Target, polyhydroxyalkanoic acid synthase from Rhodospirillales (possibly a single domain): MPKPLTLSIPHSLGRAEARRRLVDGMGEARARLSALSASVEESWTGDRLEFRVVALAQTIAGHIDVLDDSVEMEVRLPWALALLADRIRSKVTRQGTLMLEKK

Starting binder, a nanobody (VHH): QVQLVESGGGLVQAGGSLRLSCTASGYTDGIYLTAWYRQAPGKERELVAAIIRSGSSNYADSVKGRFTISRDNTKNTVSLQMDSLKPEDTAVYYCNAFTLDDDPILLAAFWGQGTQVTVSS

The predicted pose of the binder on its target:
Amino acid sequence: MPKPLTLSIPHSLGRAEARRRLVDGMGEARARLSALSASVEESWTGDRLEFRVVALAQTIAGHIDVLDDSVEMEVRLPWALALLADRIRSKVTRQGTLMLEKK
Amino acid sequence: QVQLVESGGGLVQAGGSLRLSCTASGYTDGIYLTAWYRQAPGKERELVAAIIRSGSSNYADSVKGRFTISRDNTKNTVSLQMDSLKPEDTAVYYCNAFTLDDDPILLAAFWGQGTQVTVSS
Repeated sequence: MPKPLTLSIPHSLGRAEARRRLVDGMGEARARLSALSASVEESWTGDRLEFRVVALAQTIAGHIDVLDDSVEMEVRLPWALALLADRIRSKVTRQGTLMLEKK
Repeated sequence: QVQLVESGGGLVQAGGSLRLSCTASGYTDGIYLTAWYRQAPGKERELVAAIIRSGSSNYADSVKGRFTISRDNTKNTVSLQMDSLKPEDTAVYYCNAFTLDDDPILLAAFWGQGTQVTVSS
């Protein structure tokens, strides 16, 4: 049984700016997922974003917590995509780090 | 862009075997996962087997021990060997390729046109 993919991306932006950048990045991510004819559900509860993406008869779900000095993410991958968990972790971490860099 | 062509489907008696092939062409360097799906009449498309670039593979419980997915990198071909076939395996089988680029992250999925497998009792 595959375990959830978890990752933590540190930042020095503060919670409000980190959330704003995350919201912007989600817009870009949703646009790319539309090319896969994916259905995307997302909702905020306080500083937690819950998401559910259905594509290719597979469901990816999880949440992102925005904290003062980090963004914490859990992704539950279906069994086929779990084969790529390490690569997905690397790509998400790199993109998240770039998105949250103070510029 | 990736194009996928399936072959190897047909009619077979229960207990028999078939080998499906999926050949990829175009920009194949970005393919990280190749999978076989199937769709029986009146059913939703279901994932059957998947293999990643390194050769690691996994299977749906309903086909474990009977089906084997493999890849031949020299021909950009992924095969599904189907042994001990049952009438319940009757479906259109589709090849799917999933791509994942480095910068920026680009997700894309490509499908073949499907190949019919019919298992008679």

The site was largely helical, with a hydrophobic patch (target L36, W79, A80, L83 and L84), a neighbouring loop bearing L56, and basic side chains (R32, R87, K91 and R94). Residues are numbered sequentially along each chain, not by an antibody scheme. All structures, and all judgements of whether binding rose, fell or held steady, came from computation rather than experiment.

## Round 1: L33R and L100Q

The binder mutations L33R and L100Q were predicted to impair binding. L33 in CDR1 had rested against target A80 and L84, and L100 in CDR3 against R87 and K91. The mutant could not be placed reliably on the target. Both changes made a hydrophobic contact residue polar, and either could have been responsible.

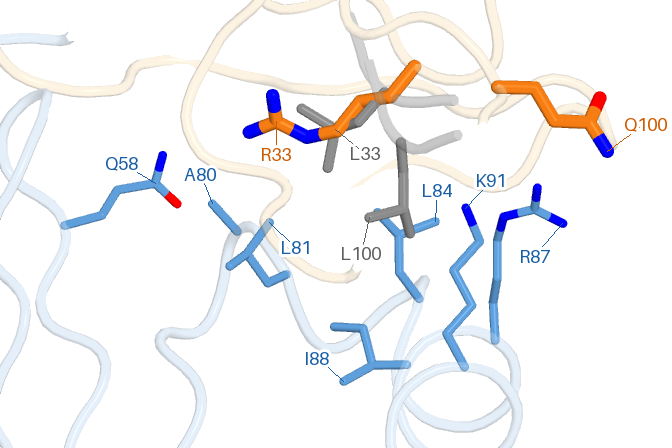
L33R and L100Q near target A80, L84, R87 and K91, with old side chains gray, new ones orange and target residues blue. Only one of the repeated predictions is pictured each time, with dashes for its possible hydrogen bonds; some don't hold up in repeat predictions, and the text doesn't count them.

## Round 2: F98Y and L100Q

With F98Y and L100Q, computed binding went down. F98 in CDR3 had lain against target L56 and L81, a nonpolar setting that may not welcome a hydroxyl. Again no dependable pose emerged. L100Q was common to both rounds, making it a suspect, but it was never tested alone.

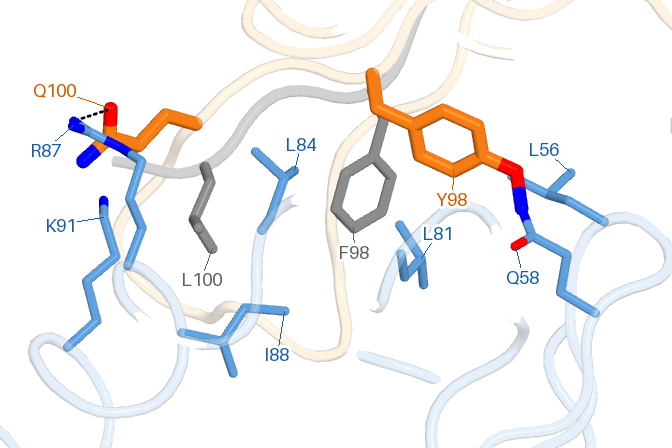
F98Y and L100Q near target L56, L81, R87 and K91.

## Round 3: S56D and D102N

S56D and D102N left computed binding about the same. Binder position 56 in CDR2 only grazed target L83 as either residue. D102 in CDR3 had formed salt bridges with target R87 and K91 and a backbone hydrogen bond to R94, whereas N102 made just a backbone hydrogen bond to K91. The charge appeared dispensable.

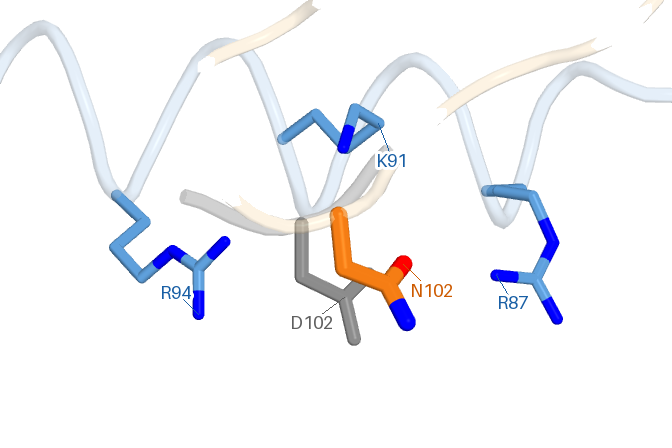
D102N beside target R87, K91 and R94.

## Round 4: P104T and L107P

The CDR3 pair P104T and L107P brought no clear predicted change. T104 traded proline's contact with target R32 for a backbone hydrogen bond to K91, and P107 largely withdrew from target L36. Binder L106 now met target A29 and R32, so the loop may have compensated by rearranging.

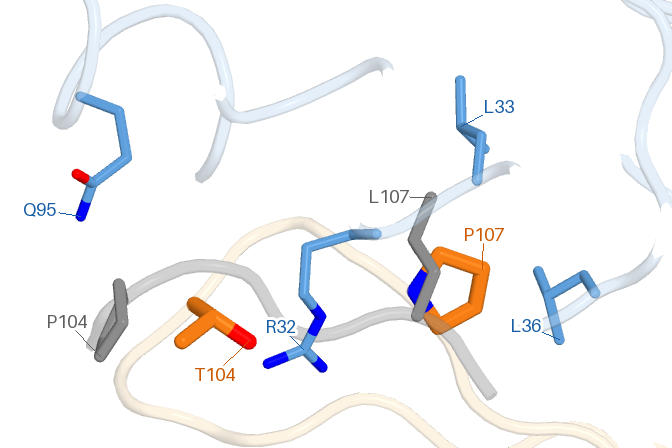
P104T and L107P near target R32, L33, L36 and Q95.

## Round 5: S54N and I105L

Computed binding held steady with S54N and I105L. Position 54 in CDR2 had no lasting target contact either way. I105 in CDR3 had touched target K91 and Q95 and made a backbone hydrogen bond to R32, while L105 simply leaned on R32. Binder Y32 also lost contact with target L84, at no evident net cost.

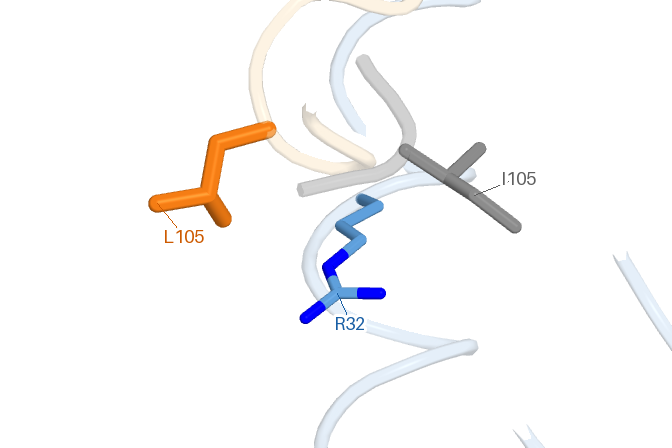
I105L beside target R32, with the old binder laid onto the new pose.

## Round 6: Y59L and A109I

Y59L and A109I were predicted to make little difference. Position 59 in CDR2 stayed at the fringe of target W79. In CDR3, the larger I109 reached target L36 as well as L56. However, binder F98 lost L56 and D102 lost its salt bridge to R87, perhaps offsetting the added contact.

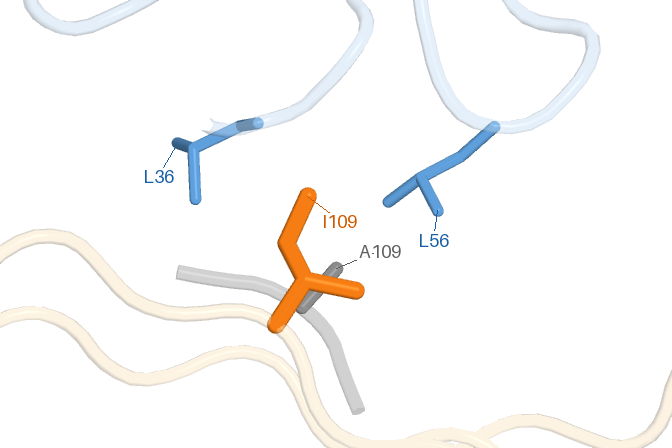
A109I beside target L36 and L56.

## Round 7: Y32E and R53S

Y32E and R53S gave a predicted gain and were carried forward. Binder Y32 in CDR1 had touched target L84 and R87 and hydrogen-bonded to R87. E32 kept the L84 contact and formed a salt bridge with R87, while binder L100 and D102 let go of R87, and D102 of R94. Position 53 in CDR2 made no steady contact, but removing its arginine also made the binder less positive, which could suit a basic site. The two contributions could not be separated.

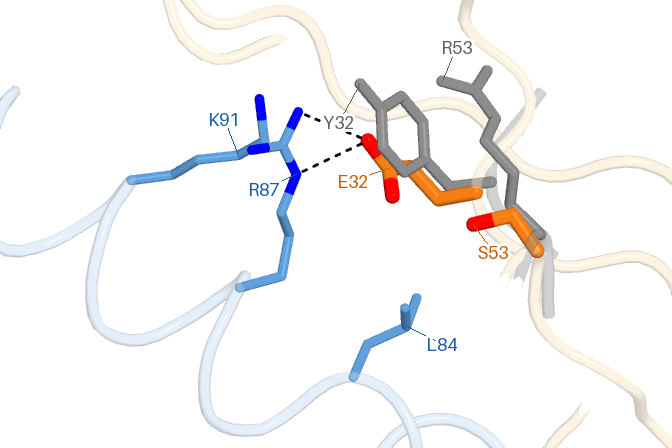
Y32E and R53S, with target L84, R87 and K91.

## Round 8: I52Y and S57Y

Against the new best design so far, the CDR2 mutations I52Y and S57Y caused a large predicted loss. Y52 kept isoleucine's contacts with target L83 and L84, reached A80, and hydrogen-bonded to the backbone of W79 and A80. Yet binder L33 lost A80 and L84, and binder A50 lost A80, suggesting that the ring crowded out its neighbours. Position 57 remained marginal to target L83, though its mutation may also have mattered.

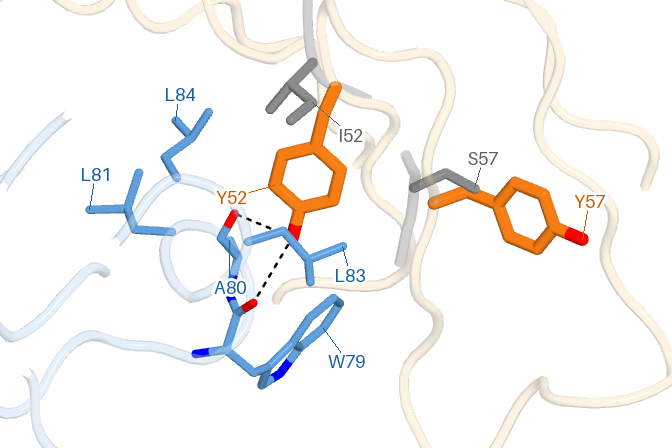
I52Y and S57Y near target W79, A80, L83 and L84.

## Round 9: Y59F and D102P

Y59F and D102P preserved computed binding. F59, like tyrosine, only brushed target W79. P102 gave up the salt bridge to target K91, further evidence that this ion pair contributed little.

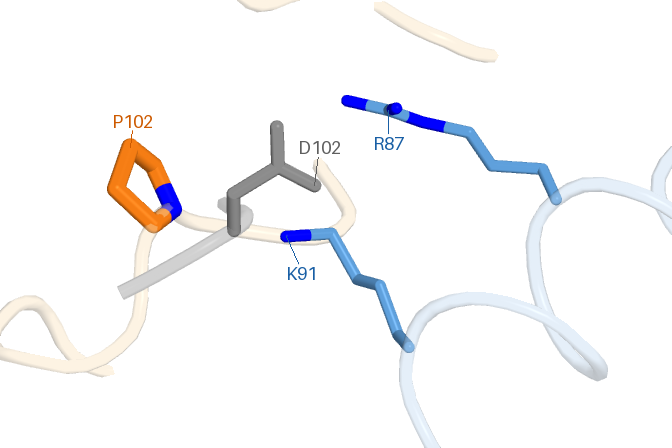
D102P beside target R87 and K91.

## Round 10: A50I and I105L

Computed binding fell with A50I and I105L. Position 50 in CDR2 still met target A80, as binder L47 now did, but binder L33 lost A80 and binder N58 lost L83. Position 105 shifted from target V92 to A29. Since I105L had been tolerated in round 5, albeit in another background, bulk at position 50 was the likelier cause.

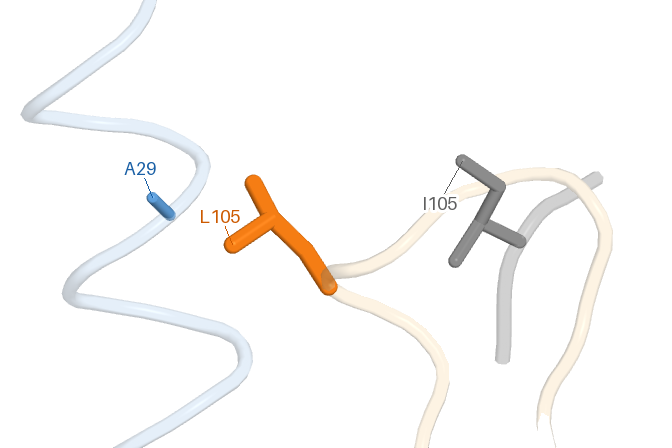
I105L beside target A29, with the old binder laid onto the new pose.

## Round 11: E32N and L107Y

E32N and L107Y had little predicted effect. Binder N32 retained target L84 but lost the salt bridge to R87, which binder L100 touched again. Position 107 made only glancing contact with target L36 before and after. This cautioned against crediting the round 7 gain to the salt bridge alone.

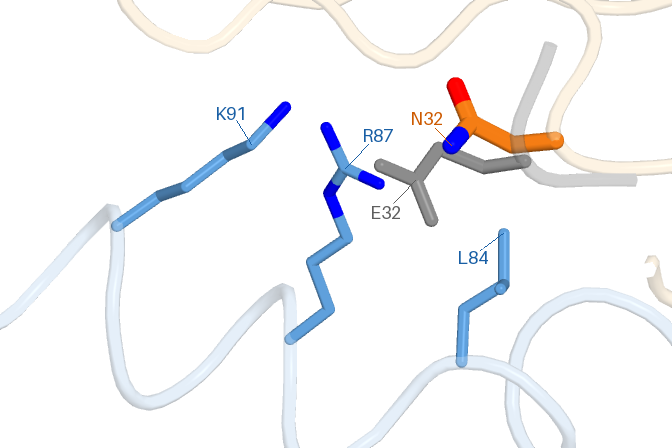
E32N near target L84, R87 and K91.

## Round 12: L33K and S57I

L33K and S57I were predicted to impair binding severely. Binder L33 had sat against target A80 and L84, and S57 at the edge of L83, but the mutant had no trustworthy placement. As in round 1, a positive charge at this hydrophobic contact was a plausible cause, although neither round isolated it.

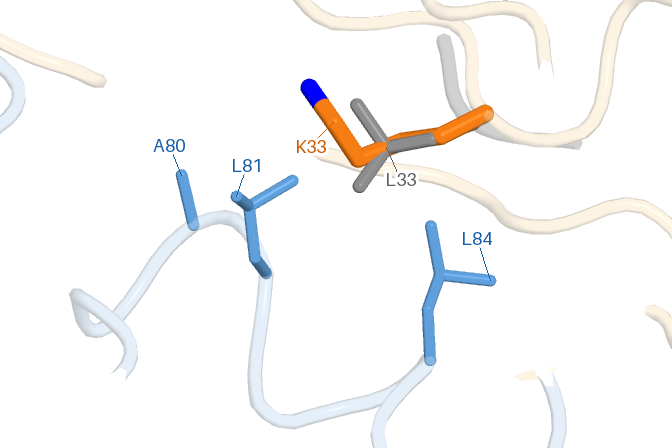
L33K near target A80, L81 and L84.

## Round 13: N58G and L100M

Computed binding went up with N58G and L100M, and both were kept. In CDR2, glycine gave up most of asparagine's contact with target W79 and L83, while M100 rested against K91 as leucine had. Nearby, binder A50 moved from target A80 to W79, F98 moved from L56 to L36, and framework Y37 gained contact with L56 as W111 lost it. A smaller residue and a more flexible one may have let the surfaces settle differently, but the contacts did not single out either.

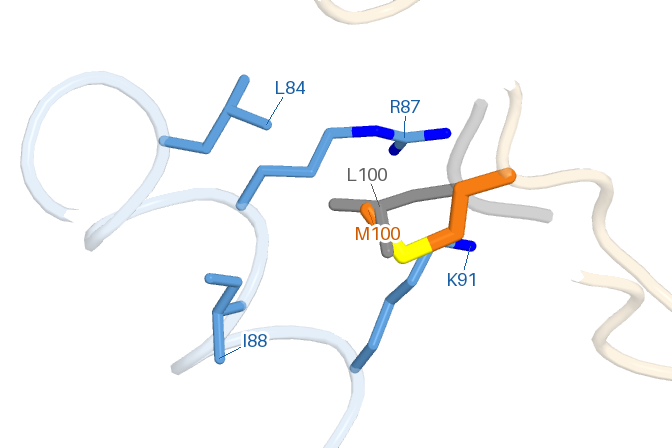
L100M among target L84, R87, I88 and K91.

## Round 14: A50M and S57R

A large predicted loss followed when A50M and S57R were added to the best design so far. M50 met target A80 and L83 instead of W79, and R57 stayed peripheral to L83. Binder Y37 and L47 gained contacts, but E32, L33 and F98 all lost target L84. As in round 10, a larger residue at position 50 may have pushed its neighbours off the helix.

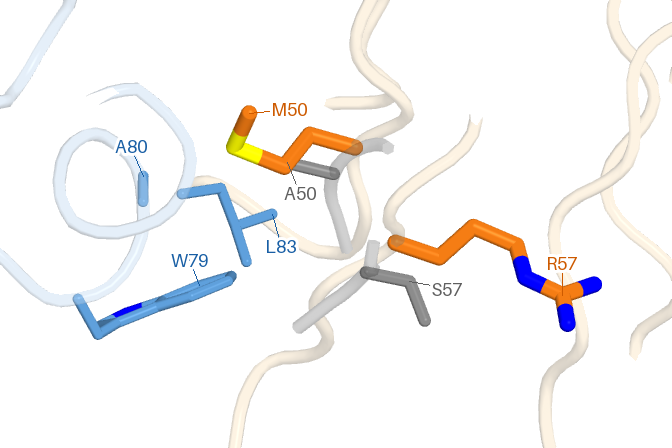
A50M and S57R near target W79, A80 and L83.

## Round 15: Y59V and D102Q

Y59V and D102Q neither raised nor lowered computed binding appreciably. V59 remained on the margin of target W79, Q102 lost the salt bridge to K91, and binder W111 regained target L56. Both mutated positions again looked permissive.

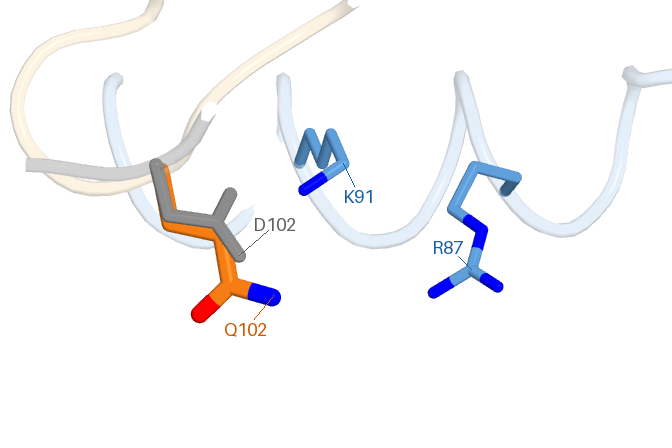
D102Q beside target R87 and K91.

## Round 16: D102T and I105V

With D102T and I105V, predicted binding was essentially unchanged. T102 could not keep the salt bridge to target K91, the shorter V105 loosened its contact with Q95, and binder F98 lost L36. This stretch of CDR3 seemed to tolerate a looser fit.

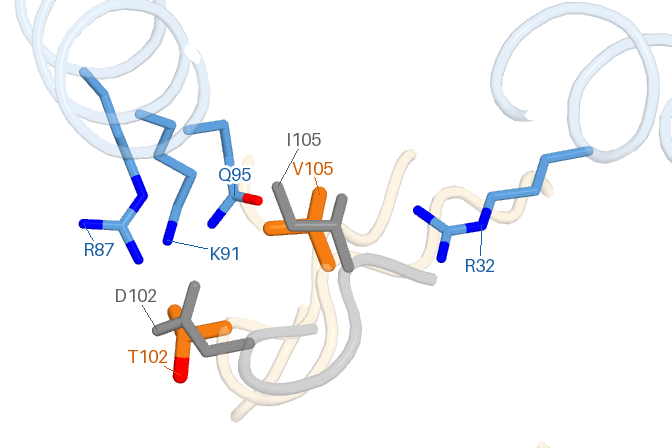
D102T and I105V near target R32, R87, K91 and Q95.

## Round 17: S56G and L107V

S56G and L107V produced a predicted loss. Binder position 56 still only skimmed target L83, and V107 still met L36. Binder P104 and I105 gained target R32 and K91, respectively, but Y37 lost its nonpolar contact with target L56 and F98 lost L36. The contacts did not clearly explain the decline.

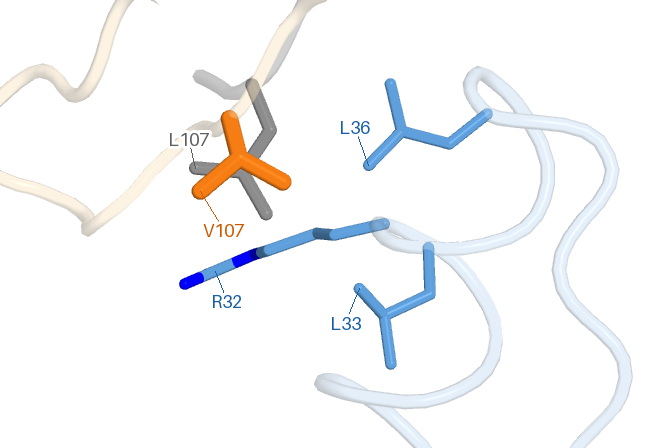
L107V near target R32, L33 and L36.

## Round 18: I52K and I105N

I52K and I105N were predicted to improve binding and were retained. K52 kept the contacts with target L83 and L84 and added a hydrogen bond to the L83 backbone, as suits a slender carbon chain with a polar tip. Where I105 had only rested against target Q95, N105 also touched R32 and hydrogen-bonded to K91 and Q95. Binder L33 gained L83, and M100 gained contact and a backbone hydrogen bond with R87. Either mutation, or both, could have supplied the gain.

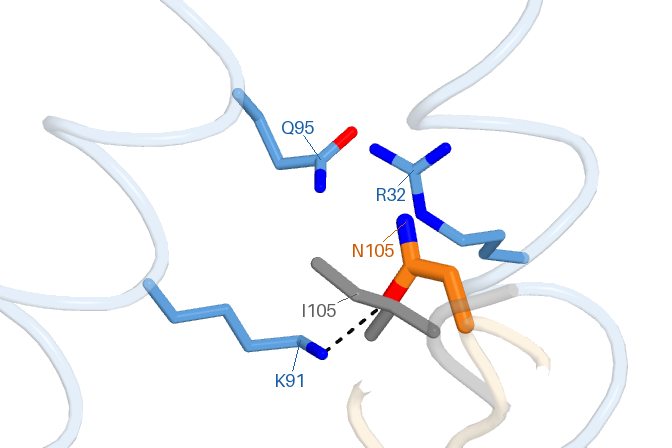
I105N among target R32, K91 and Q95.

## The final design

The best design overall carried Y32E, I52K, R53S, N58G, L100M and I105N. Its interface was modelled with confidence, and its predicted binding was far better than the starting binder's.

Final sequence: QVQLVESGGGLVQAGGSLRLSCTASGYTDGIELTAWYRQAPGKERELVAAIKSSGSSGYADSVKGRFTISRDNTKNTVSLQMDSLKPEDTAVYYCNAFTMDDDPNLLAAFWGQGTQVTVSS

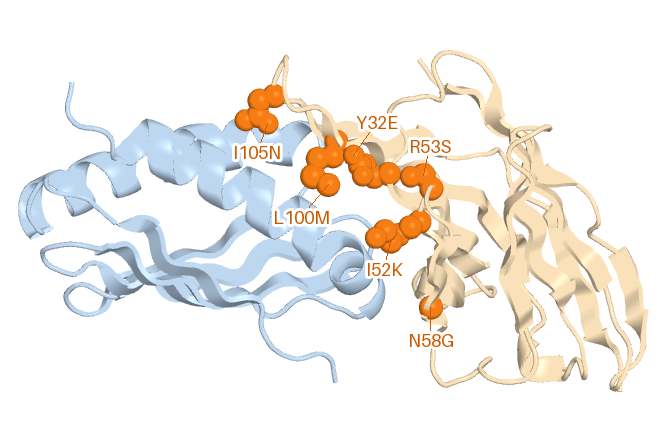
The final complex, with the target pale blue, the binder pale orange and side chains that differ from the start as orange spheres.

## What this target wants from a binder

The predictions favored nonpolar coverage of the target's hydrophobic patch. Binder L33 covered A80, L83 and L84, L47 and a small A50 met W79, and F98 met L36 and L84. Binder L107 also touched L36, while Y37, A109 and W111 surrounded target L56, with Y37 hydrogen-bonding to its backbone. Position 52 suited isoleucine or lysine, and position 58 could be as small as glycine.

Along the target's basic edge, the predictions favored glutamate or asparagine at binder position 32, methionine or leucine at 100 beside R87 and K91, and a hydrogen-bonding asparagine at 105 facing K91 and Q95. Salt bridges were individually dispensable, and binder positions 59 and 102 accepted varied side chains.

The binder changes to avoid were a positive charge at 33, bulk at 50, tyrosine at 52 and glutamine at 100. Larger residues at 57 also accompanied a large predicted loss whenever tried, and F98Y and the S56G and L107V pair appeared only in losses. Because mutations came in pairs, these cautions remain inferences. Overall, the predictions favored adding polar contacts while leaving the hydrophobic contacts around target A80 and L84 in place.